# Nanobody substitutions against a viral Rep endonuclease domain

The target was the endonuclease domain of the replication-associated protein (Rep) of beak and feather disease virus.

Target sequence: GSGCRRWCFTLNNPTDGEIEFVRSLGPDEFYYAIVGREKGEQGTPHLQGYFHFKNKKRLSALKKLLPRAHFERAKGSDADNEKYCSKEGDVILTLGIV

Starting nanobody, numbered sequentially rather than by an antibody scheme: QVQLVESGGGMVQPGGSLRLSCAASGFTFSNYLMSWVRRAPGKGPEWVSSITQDAEIILYADSVKGRFTISRDNAKNTLYLQMNSLKPEDTALYYCAKLDFSPSVGRIDWGQGTQVTVSS

In silico complex, binder last:
Amino acid sequence: GSGCRRWCFTLNNPTDGEIEFVRSLGPDEFYYAIVGREKGEQGTPHLQGYFHFKNKKRLSALKKLLPRAHFERAKGSDADNEKYCSKEGDVILTLGIV
Amino acid sequence: QVQLVESGGGMVQPGGSLRLSCAASGFTFSNYLMSWVRRAPGKGPEWVSSITQDAEIILYADSVKGRFTISRDNAKNTLYLQMNSLKPEDTALYYCAKLDFSPSVGRIDWGQGTQVTVSS
Repeated sequence: GSGCRRWCFTLNNPTDGEIEFVRSLGPDEFYYAIVGREKGEQGTPHLQGYFHFKNKKRLSALKKLLPRAHFERAKGSDADNEKYCSKEGDVILTLGIV
Repeated sequence: QVQLVESGGGMVQPGGSLRLSCAASGFTFSNYLMSWVRRAPGKGPEWVSSITQDAEIILYADSVKGRFTISRDNAKNTLYLQMNSLKPEDTALYYCAKLDFSPSVGRIDWGQGTQVTVSS
């Protein structure tokens, strides 16, 4: 099947290991990436992220990278997703420039 | 039950090369993302490189990009790190790490490490 370069994701109740892995990501595979920490309506912590890969990736590859994350093909631009993922101000990863 | 055994470390001069290996047993190696992590004297752990199960995504820390190459052989249950153009800053104990992000496990499995020392 076909893949996509741009993915949005959420990861509920991230473990410290998952947060540290996300913080460690380097720029090799990405044109742009941003991940913010947020809380849901009930105070549930989650990661809100956006990956713009240099090459198309299938969902299966994303699930190997972050198995507990829910991924969807991104809508909107890099700039739109920057605003969305940074809306609560706690950004743990930024790779590249909008 | 999980066993990770690193080897291939040693003493080299700046500019030299080493190839690290990690023999894995006690789990289905091909099902897991694998990483190399290093710990320099007096410092905390520093992530070096990661590779997904089928090598579809390969990631490097900026400090090693262009000099180190991670690879895996799923048929041999072995993870590799080819280290070229070594610098004194690369001196560290290098660990093979199996990352399991499941909430029930919640931890990283480590080997014993293999020492890399780069000095003239």

All structures and effects on binding described here were computed predictions, not laboratory measurements.

## Across the three CDR loops

Variant 1. With binder leucine 33 to alanine in CDR1 and glutamate 56 to valine in CDR2, predicted association with the target deteriorated. One substitution shortened a hydrophobic side chain and the other removed a charge. Neither this variant nor the starting nanobody, which remained the working design, could be placed reliably on the target, so contacts offered no explanation.

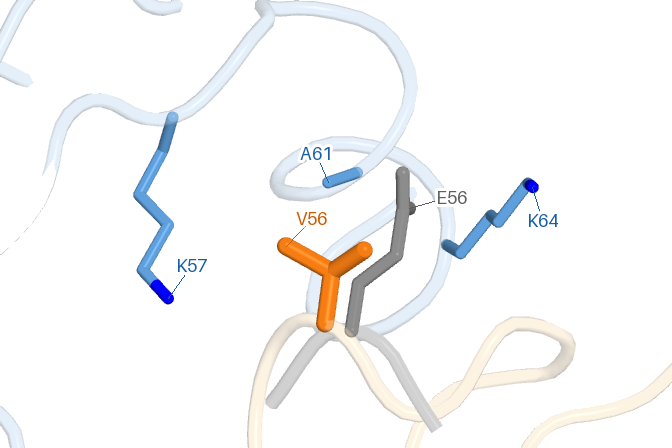
Binder glutamate 56 to valine near target Lys57, Ala61 and Lys64, with the old side chain gray, the new one orange and target residues blue. Here and below, any dashes link polar atoms that lie close in one sampled model; the text follows the consensus of the predictions, so the two can differ.

Variant 2. Changing binder glutamine 53 to aspartate and isoleucine 57 to leucine reduced modelled target engagement relative to the working design. CDR2 gained a negative charge and a differently branched hydrophobic side chain, but the binding geometry stayed uncertain.

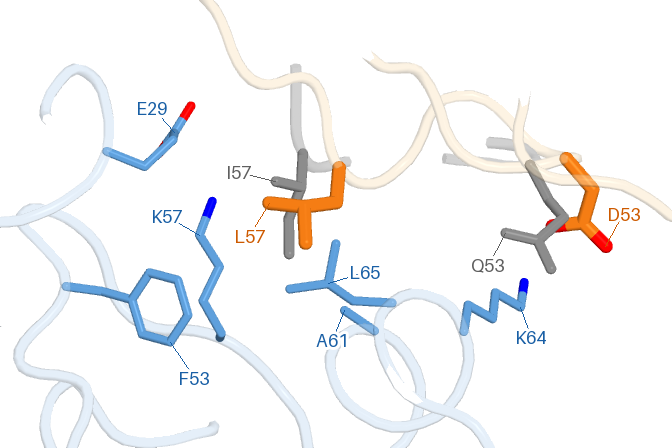
Binder glutamine 53 to aspartate and isoleucine 57 to leucine, with target Phe53, Lys57, Ala61, Lys64 and Leu65.

Variant 3. As far as predicted binding went, changing binder glutamine 53 to tryptophan and leucine 99 to serine was detrimental. The pair put a bulky ring in CDR2 and a small polar group in CDR3, without yielding a dependable pose.

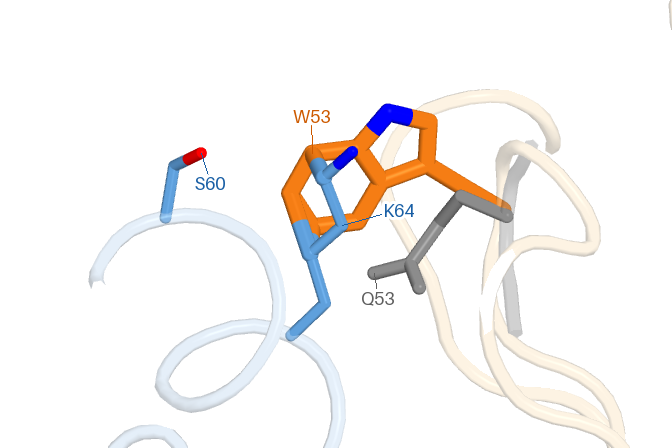
Binder glutamine 53 to tryptophan, with target Ser60 and Lys64.

Variant 4. With binder threonine 52 to isoleucine and isoleucine 58 to histidine, computed association seemed to hold. One CDR2 position became more hydrophobic and the other more polar. Placement remained unresolved, and the pair was not carried forward.

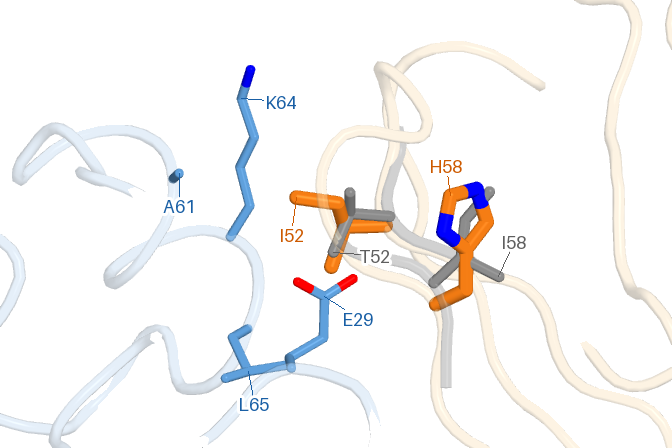
Binder threonine 52 to isoleucine and isoleucine 58 to histidine, with target Glu29, Ala61, Lys64 and Leu65.

Variant 5. Changing binder serine 104 to arginine and valine 105 to glycine left predicted engagement comparable to the working design. Adding positive charge and backbone freedom to CDR3 did not settle the pose, and the starting sequence was retained.

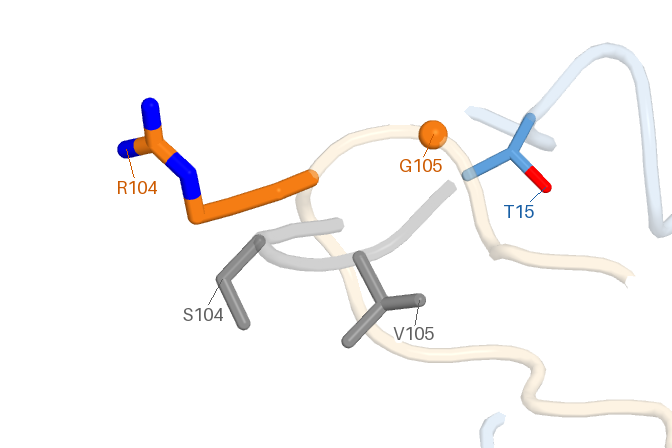
Binder serine 104 to arginine and valine 105 to glycine near target Thr15, with the old binder overlaid on the new pose.

Variant 6. For modelled binding, changing binder glutamate 56 to leucine and isoleucine 57 to histidine was detrimental. CDR2 lost an acid and gained a polar ring next door, but no trustworthy contacts showed which mattered.

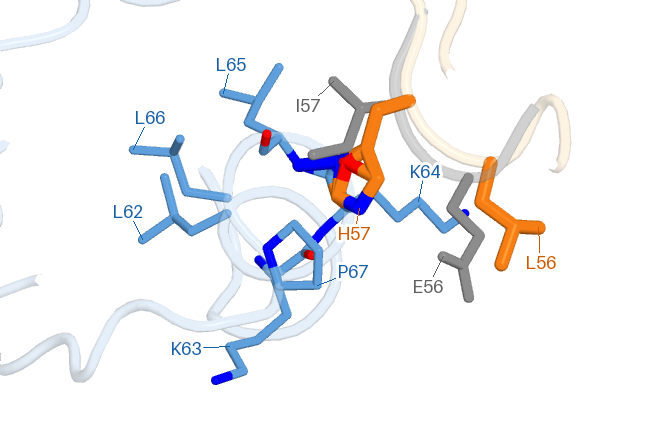
Binder glutamate 56 to leucine and isoleucine 57 to histidine near target Leu62 through Pro67, with the old binder superimposed.

Variant 7. With binder leucine 33 to isoleucine and phenylalanine 101 to glycine, association was predicted to deteriorate. The CDR1 substitution only moved a branch point, whereas the CDR3 substitution removed a whole aromatic side chain. Their effects could not be separated.

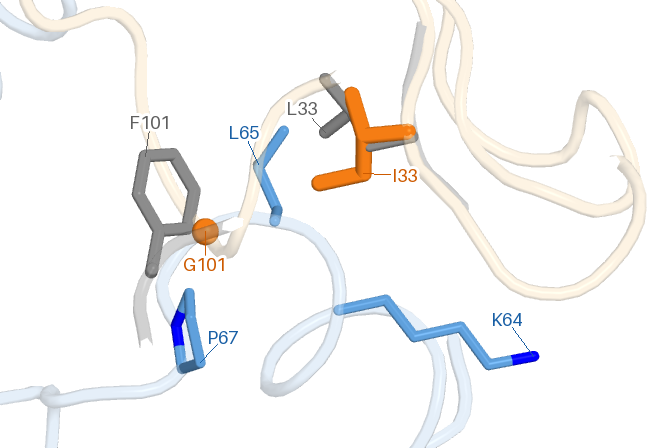
Binder leucine 33 to isoleucine and phenylalanine 101 to glycine near target Lys64, Leu65 and Pro67, with the old binder overlaid.

Variant 8. Changing binder glutamate 56 to tyrosine and leucine 59 to valine lowered computed engagement. CDR2 traded a charge for a ring and lost some aliphatic reach, while its position on the target stayed unclear.

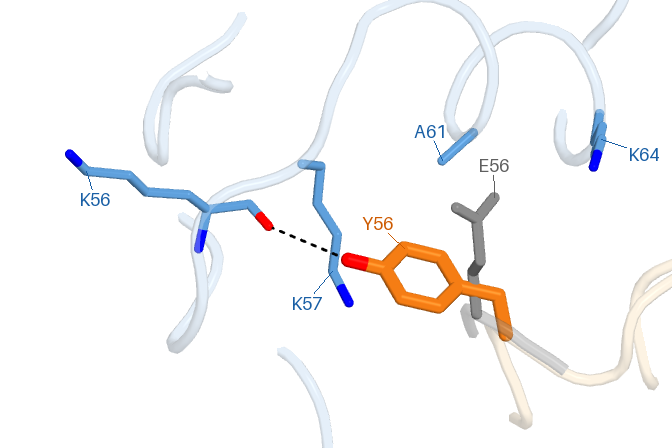
Binder glutamate 56 to tyrosine, with target Lys56, Lys57, Ala61 and Lys64.

Variant 9. In terms of predicted binding, changing binder isoleucine 57 to lysine and phenylalanine 101 to lysine was unfavorable. Both replaced hydrophobic groups with charges that are costly to bury, though no reliable structure supported that explanation.

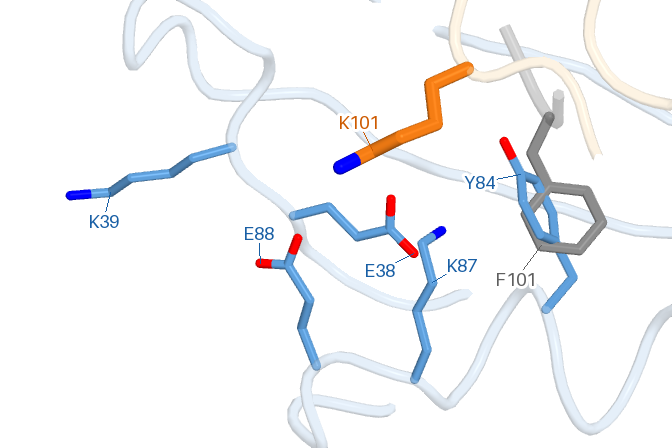
Binder phenylalanine 101 to lysine near target Glu38, Tyr84 and Glu88, with the old binder superimposed.

Variant 10. With binder isoleucine 57 to leucine and phenylalanine 101 to tyrosine, modelled association weakened. The changes were modest, a shifted methyl group in CDR2 and an added hydroxyl in CDR3, and the pose was too uncertain to explain the loss.

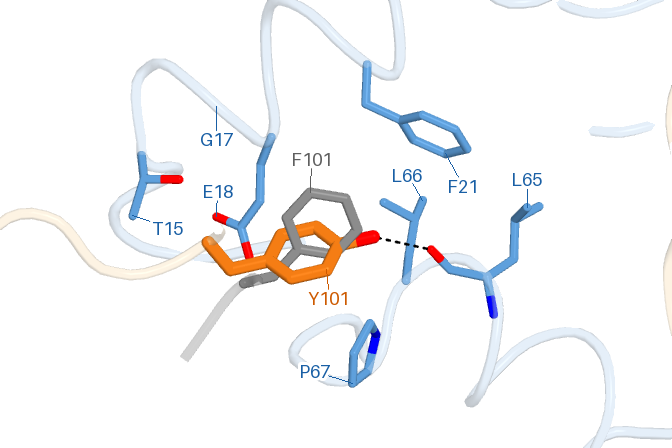
Binder phenylalanine 101 to tyrosine, with target Glu18, Phe21, Leu65 and Pro67.

## CDR1 and CDR2

Variant 11. Changing binder leucine 33 to tyrosine and glutamine 53 to aspartate reduced predicted engagement relative to the working design, still the starting sequence. A larger CDR1 side chain combined with an acid in CDR2 produced no interpretable interface.

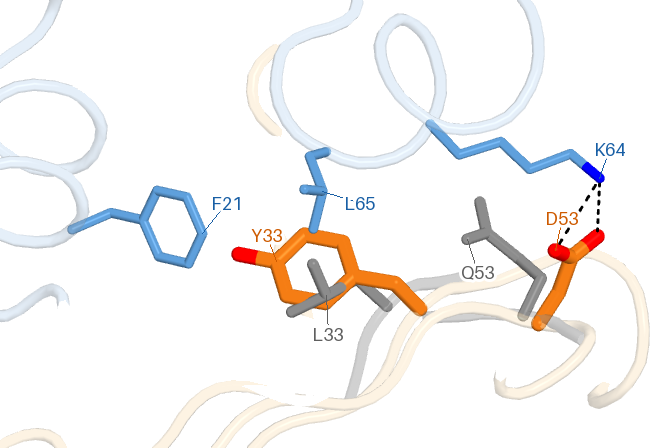
Binder leucine 33 to tyrosine and glutamine 53 to aspartate, with target Phe21, Lys64 and Leu65.

Variant 12. As far as predicted binding went, changing binder asparagine 31 to aspartate and glutamine 53 to aspartate was slightly beneficial, and this became the working design. A credible pose emerged, in which binder Asp53 lay against target Lys64 and formed a salt bridge with it. Binder Asp31 made no consistent contact.

Charge pairing plausibly helped, but the same Asp53 had appeared in variants 2 and 11, which both fared worse. The gain could therefore be assigned only to the pair.

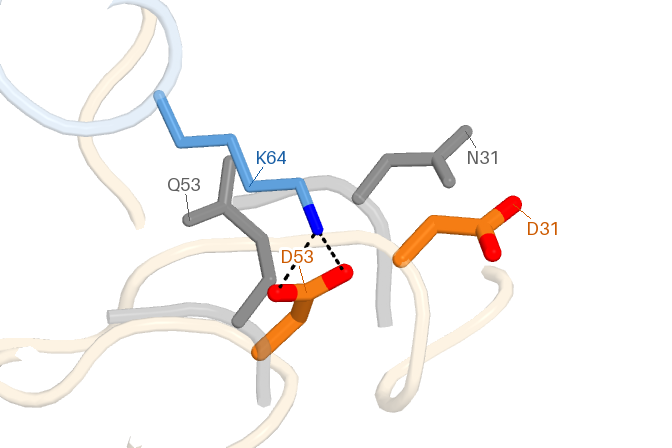
Binder asparagine 31 to aspartate and glutamine 53 to aspartate, with target Lys64.

Variant 13. With binder glutamate 56 to aspartate and isoleucine 57 to leucine, computed association improved greatly, and both substitutions were carried forward. Binder Glu56 had made a backbone hydrogen bond to target Lys57 and rested against target Ala61; the shorter Asp56 kept only the hydrogen bond. Binder Ile57 had sat among target Lys57, Ala61, Leu62 and Leu65, and Leu57 retained these neighbors while also reaching target Phe53.

Elsewhere, binder Leu33 met target Lys64, binder Thr52 met target Ala61, and the backbones of binder Asp62 and target Ser24 became hydrogen bonded. Binder Phe101 lost contact with target Glu18. Leucine branches farther from the backbone than isoleucine, which may have suited this largely hydrophobic patch. Any such benefit apparently depended on context, since variants 2 and 10 had also carried it.

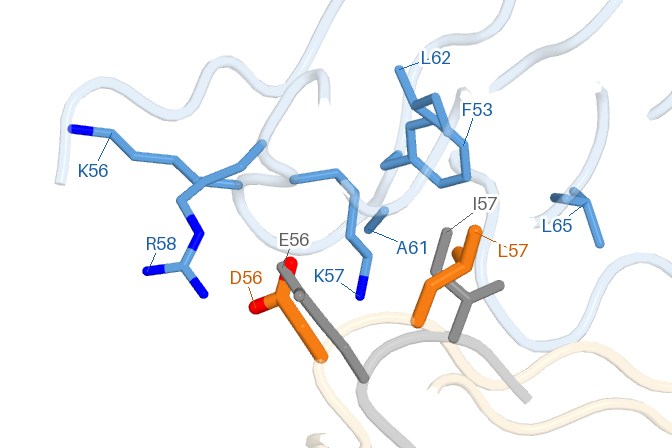
Binder glutamate 56 to aspartate and isoleucine 57 to leucine, with target Phe53, Lys57, Arg58, Ala61, Leu62 and Leu65.

## CDR3 and its neighboring loops

Variant 14. Changing binder aspartate 53 to glutamine and serine 104 to tyrosine sharply reduced predicted engagement relative to the working design. The pose was no longer dependable. Binder Asp53 had paired with target Lys64, whereas binder Ser104 had no regular partner. Neutral glutamine cannot form that salt bridge, making it the likelier cause, although it was not tested alone.

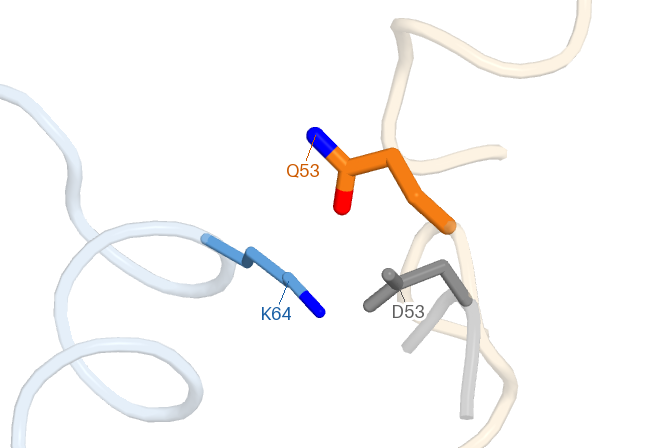
Binder aspartate 53 to glutamine, with target Lys64.

Variant 15. For modelled binding, changing binder threonine 52 to asparagine and valine 105 to threonine was strongly detrimental. Placement again became uncertain. Binder Thr52 had rested on target Ala61, while binder Val105 had made no lasting contact. Asparagine is more polar and lacks threonine's methyl group, so it may have fitted poorly against alanine.

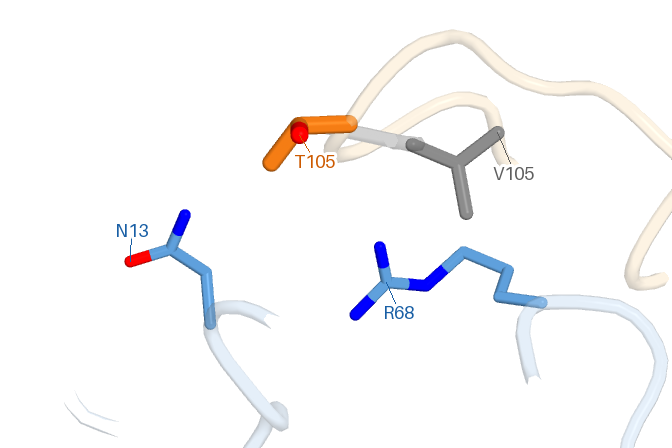
Binder valine 105 to threonine near target Asn13 and Arg68, with the old binder overlaid.

Variant 16. With binder leucine 59 to methionine and phenylalanine 101 to methionine, predicted association deteriorated severely. Binder Leu59 had nestled among target Leu25, Glu29, Phe30 and Leu65, and binder Phe101 had also touched that Leu65. The flexible methionines preserved hydrophobicity but gave no reliable pose, suggesting that shape mattered at one or both positions.

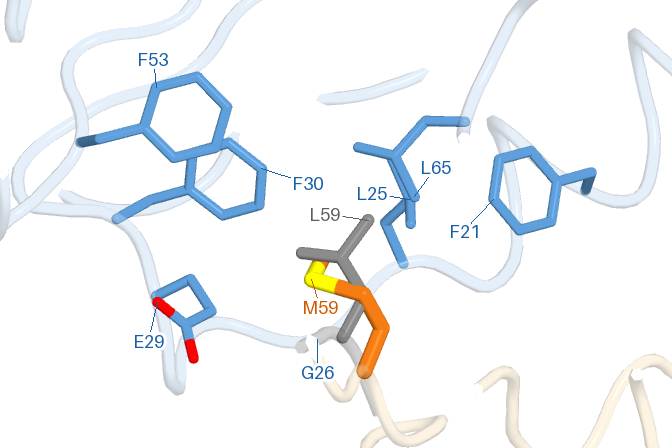
Binder leucine 59 to methionine, with target Leu25, Glu29, Phe30 and Leu65.

Variant 17. Changing binder serine 104 to tyrosine and valine 105 to threonine improved computed engagement, and this became the working design. Neither CDR3 position contacted the target consistently before or after, so direct contacts did not explain the gain. A salt bridge appeared between binder Asp56 and target Arg58, possibly through an indirect adjustment.

These substitutions had separately accompanied the large losses in variants 14 and 15. Their success together strengthened the inference that those losses arose at binder positions 53 and 52.

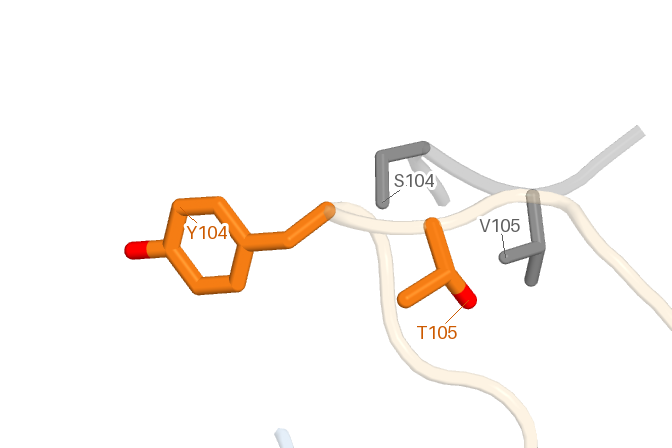
Binder serine 104 to tyrosine and valine 105 to threonine, with no target residue close enough to draw.

Variant 18. As far as predicted binding went, changing binder aspartate 31 to lysine and glycine 106 to serine was detrimental, and neither was kept. Binder residue 31 only grazed target Lys64 in either form, and binder residue 106 had no stable contact in either. Repulsion between the lysines or reduced CDR3 flexibility was conceivable, but the contacts did not reveal a cause.

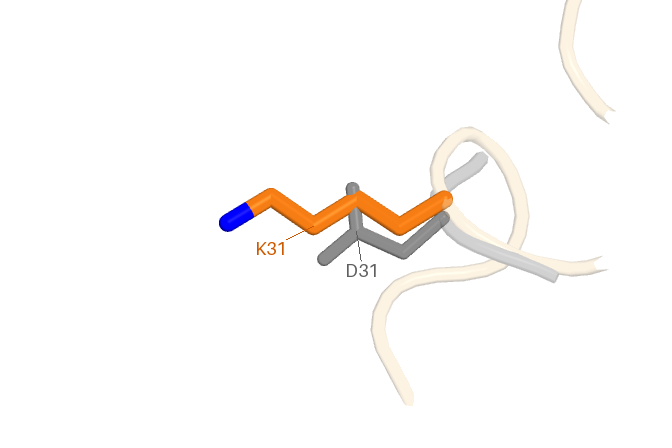
Binder aspartate 31 to lysine, with no target residue near enough to show.

## The whole interface

The best design was variant 17: QVQLVESGGGMVQPGGSLRLSCAASGFTFSDYLMSWVRRAPGKGPEWVSSITDDADLILYADSVKGRFTISRDNAKNTLYLQMNSLKPEDTALYYCAKLDFSPYTGRIDWGQGTQVTVSS

It carried asparagine 31 to aspartate, glutamine 53 to aspartate, glutamate 56 to aspartate, isoleucine 57 to leucine, serine 104 to tyrosine and valine 105 to threonine. Its predicted binding was far better than that of the starting nanobody, and its interface was modelled with moderate confidence.

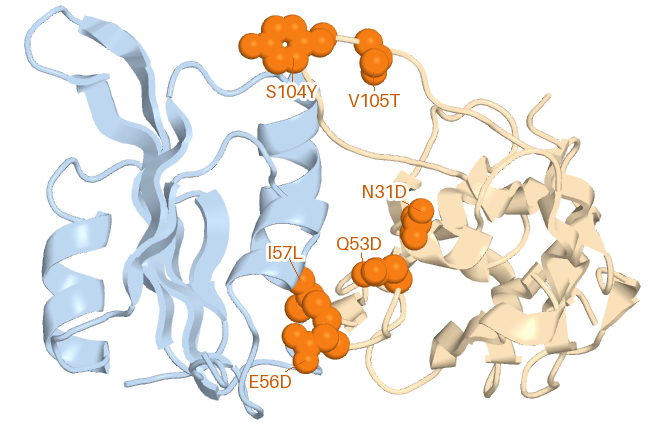
The final complex, with the target pale blue, the binder pale orange and side chains differing from the start as orange spheres.

The predictions favored a CDR2 that combined short acids with well-fitted hydrophobic side chains. Binder Asp53 paired with target Lys64, and binder Asp54 and Asp56 with target Arg58. Binder Leu57 and Leu59 covered the hydrophobic surface formed by target Leu25, Phe30, Phe53, Leu62 and Leu65, while binder Thr52 lay against Ala61 in a target helix.

Around this core, binder Leu33 contacted target Lys64 and Leu65, binder Phe101 now met target Phe21, and binder Pro103 met target Arg68. The unchanged framework also contributed: its Trp47 covered target Phe21, Ser24 and Leu25, and its Tyr60, Asp62, Lys65 and Gly66 lined target Ser24 through Asp28 with packing and backbone hydrogen bonds.

For a binder in this pose, the predictions favored aspartates at 53 and 56, leucines at 33, 57 and 59, threonine at 52 and phenylalanine at 101, accompanied by the peripheral Asp31, Tyr104 and Thr105. They disfavored variants that neutralized position 53, put an amide at 52, placed methionines at 59 and 101, or reversed the charge at 31. Because every substitution was tested with a partner, these preferences applied to combinations more securely than to any single residue.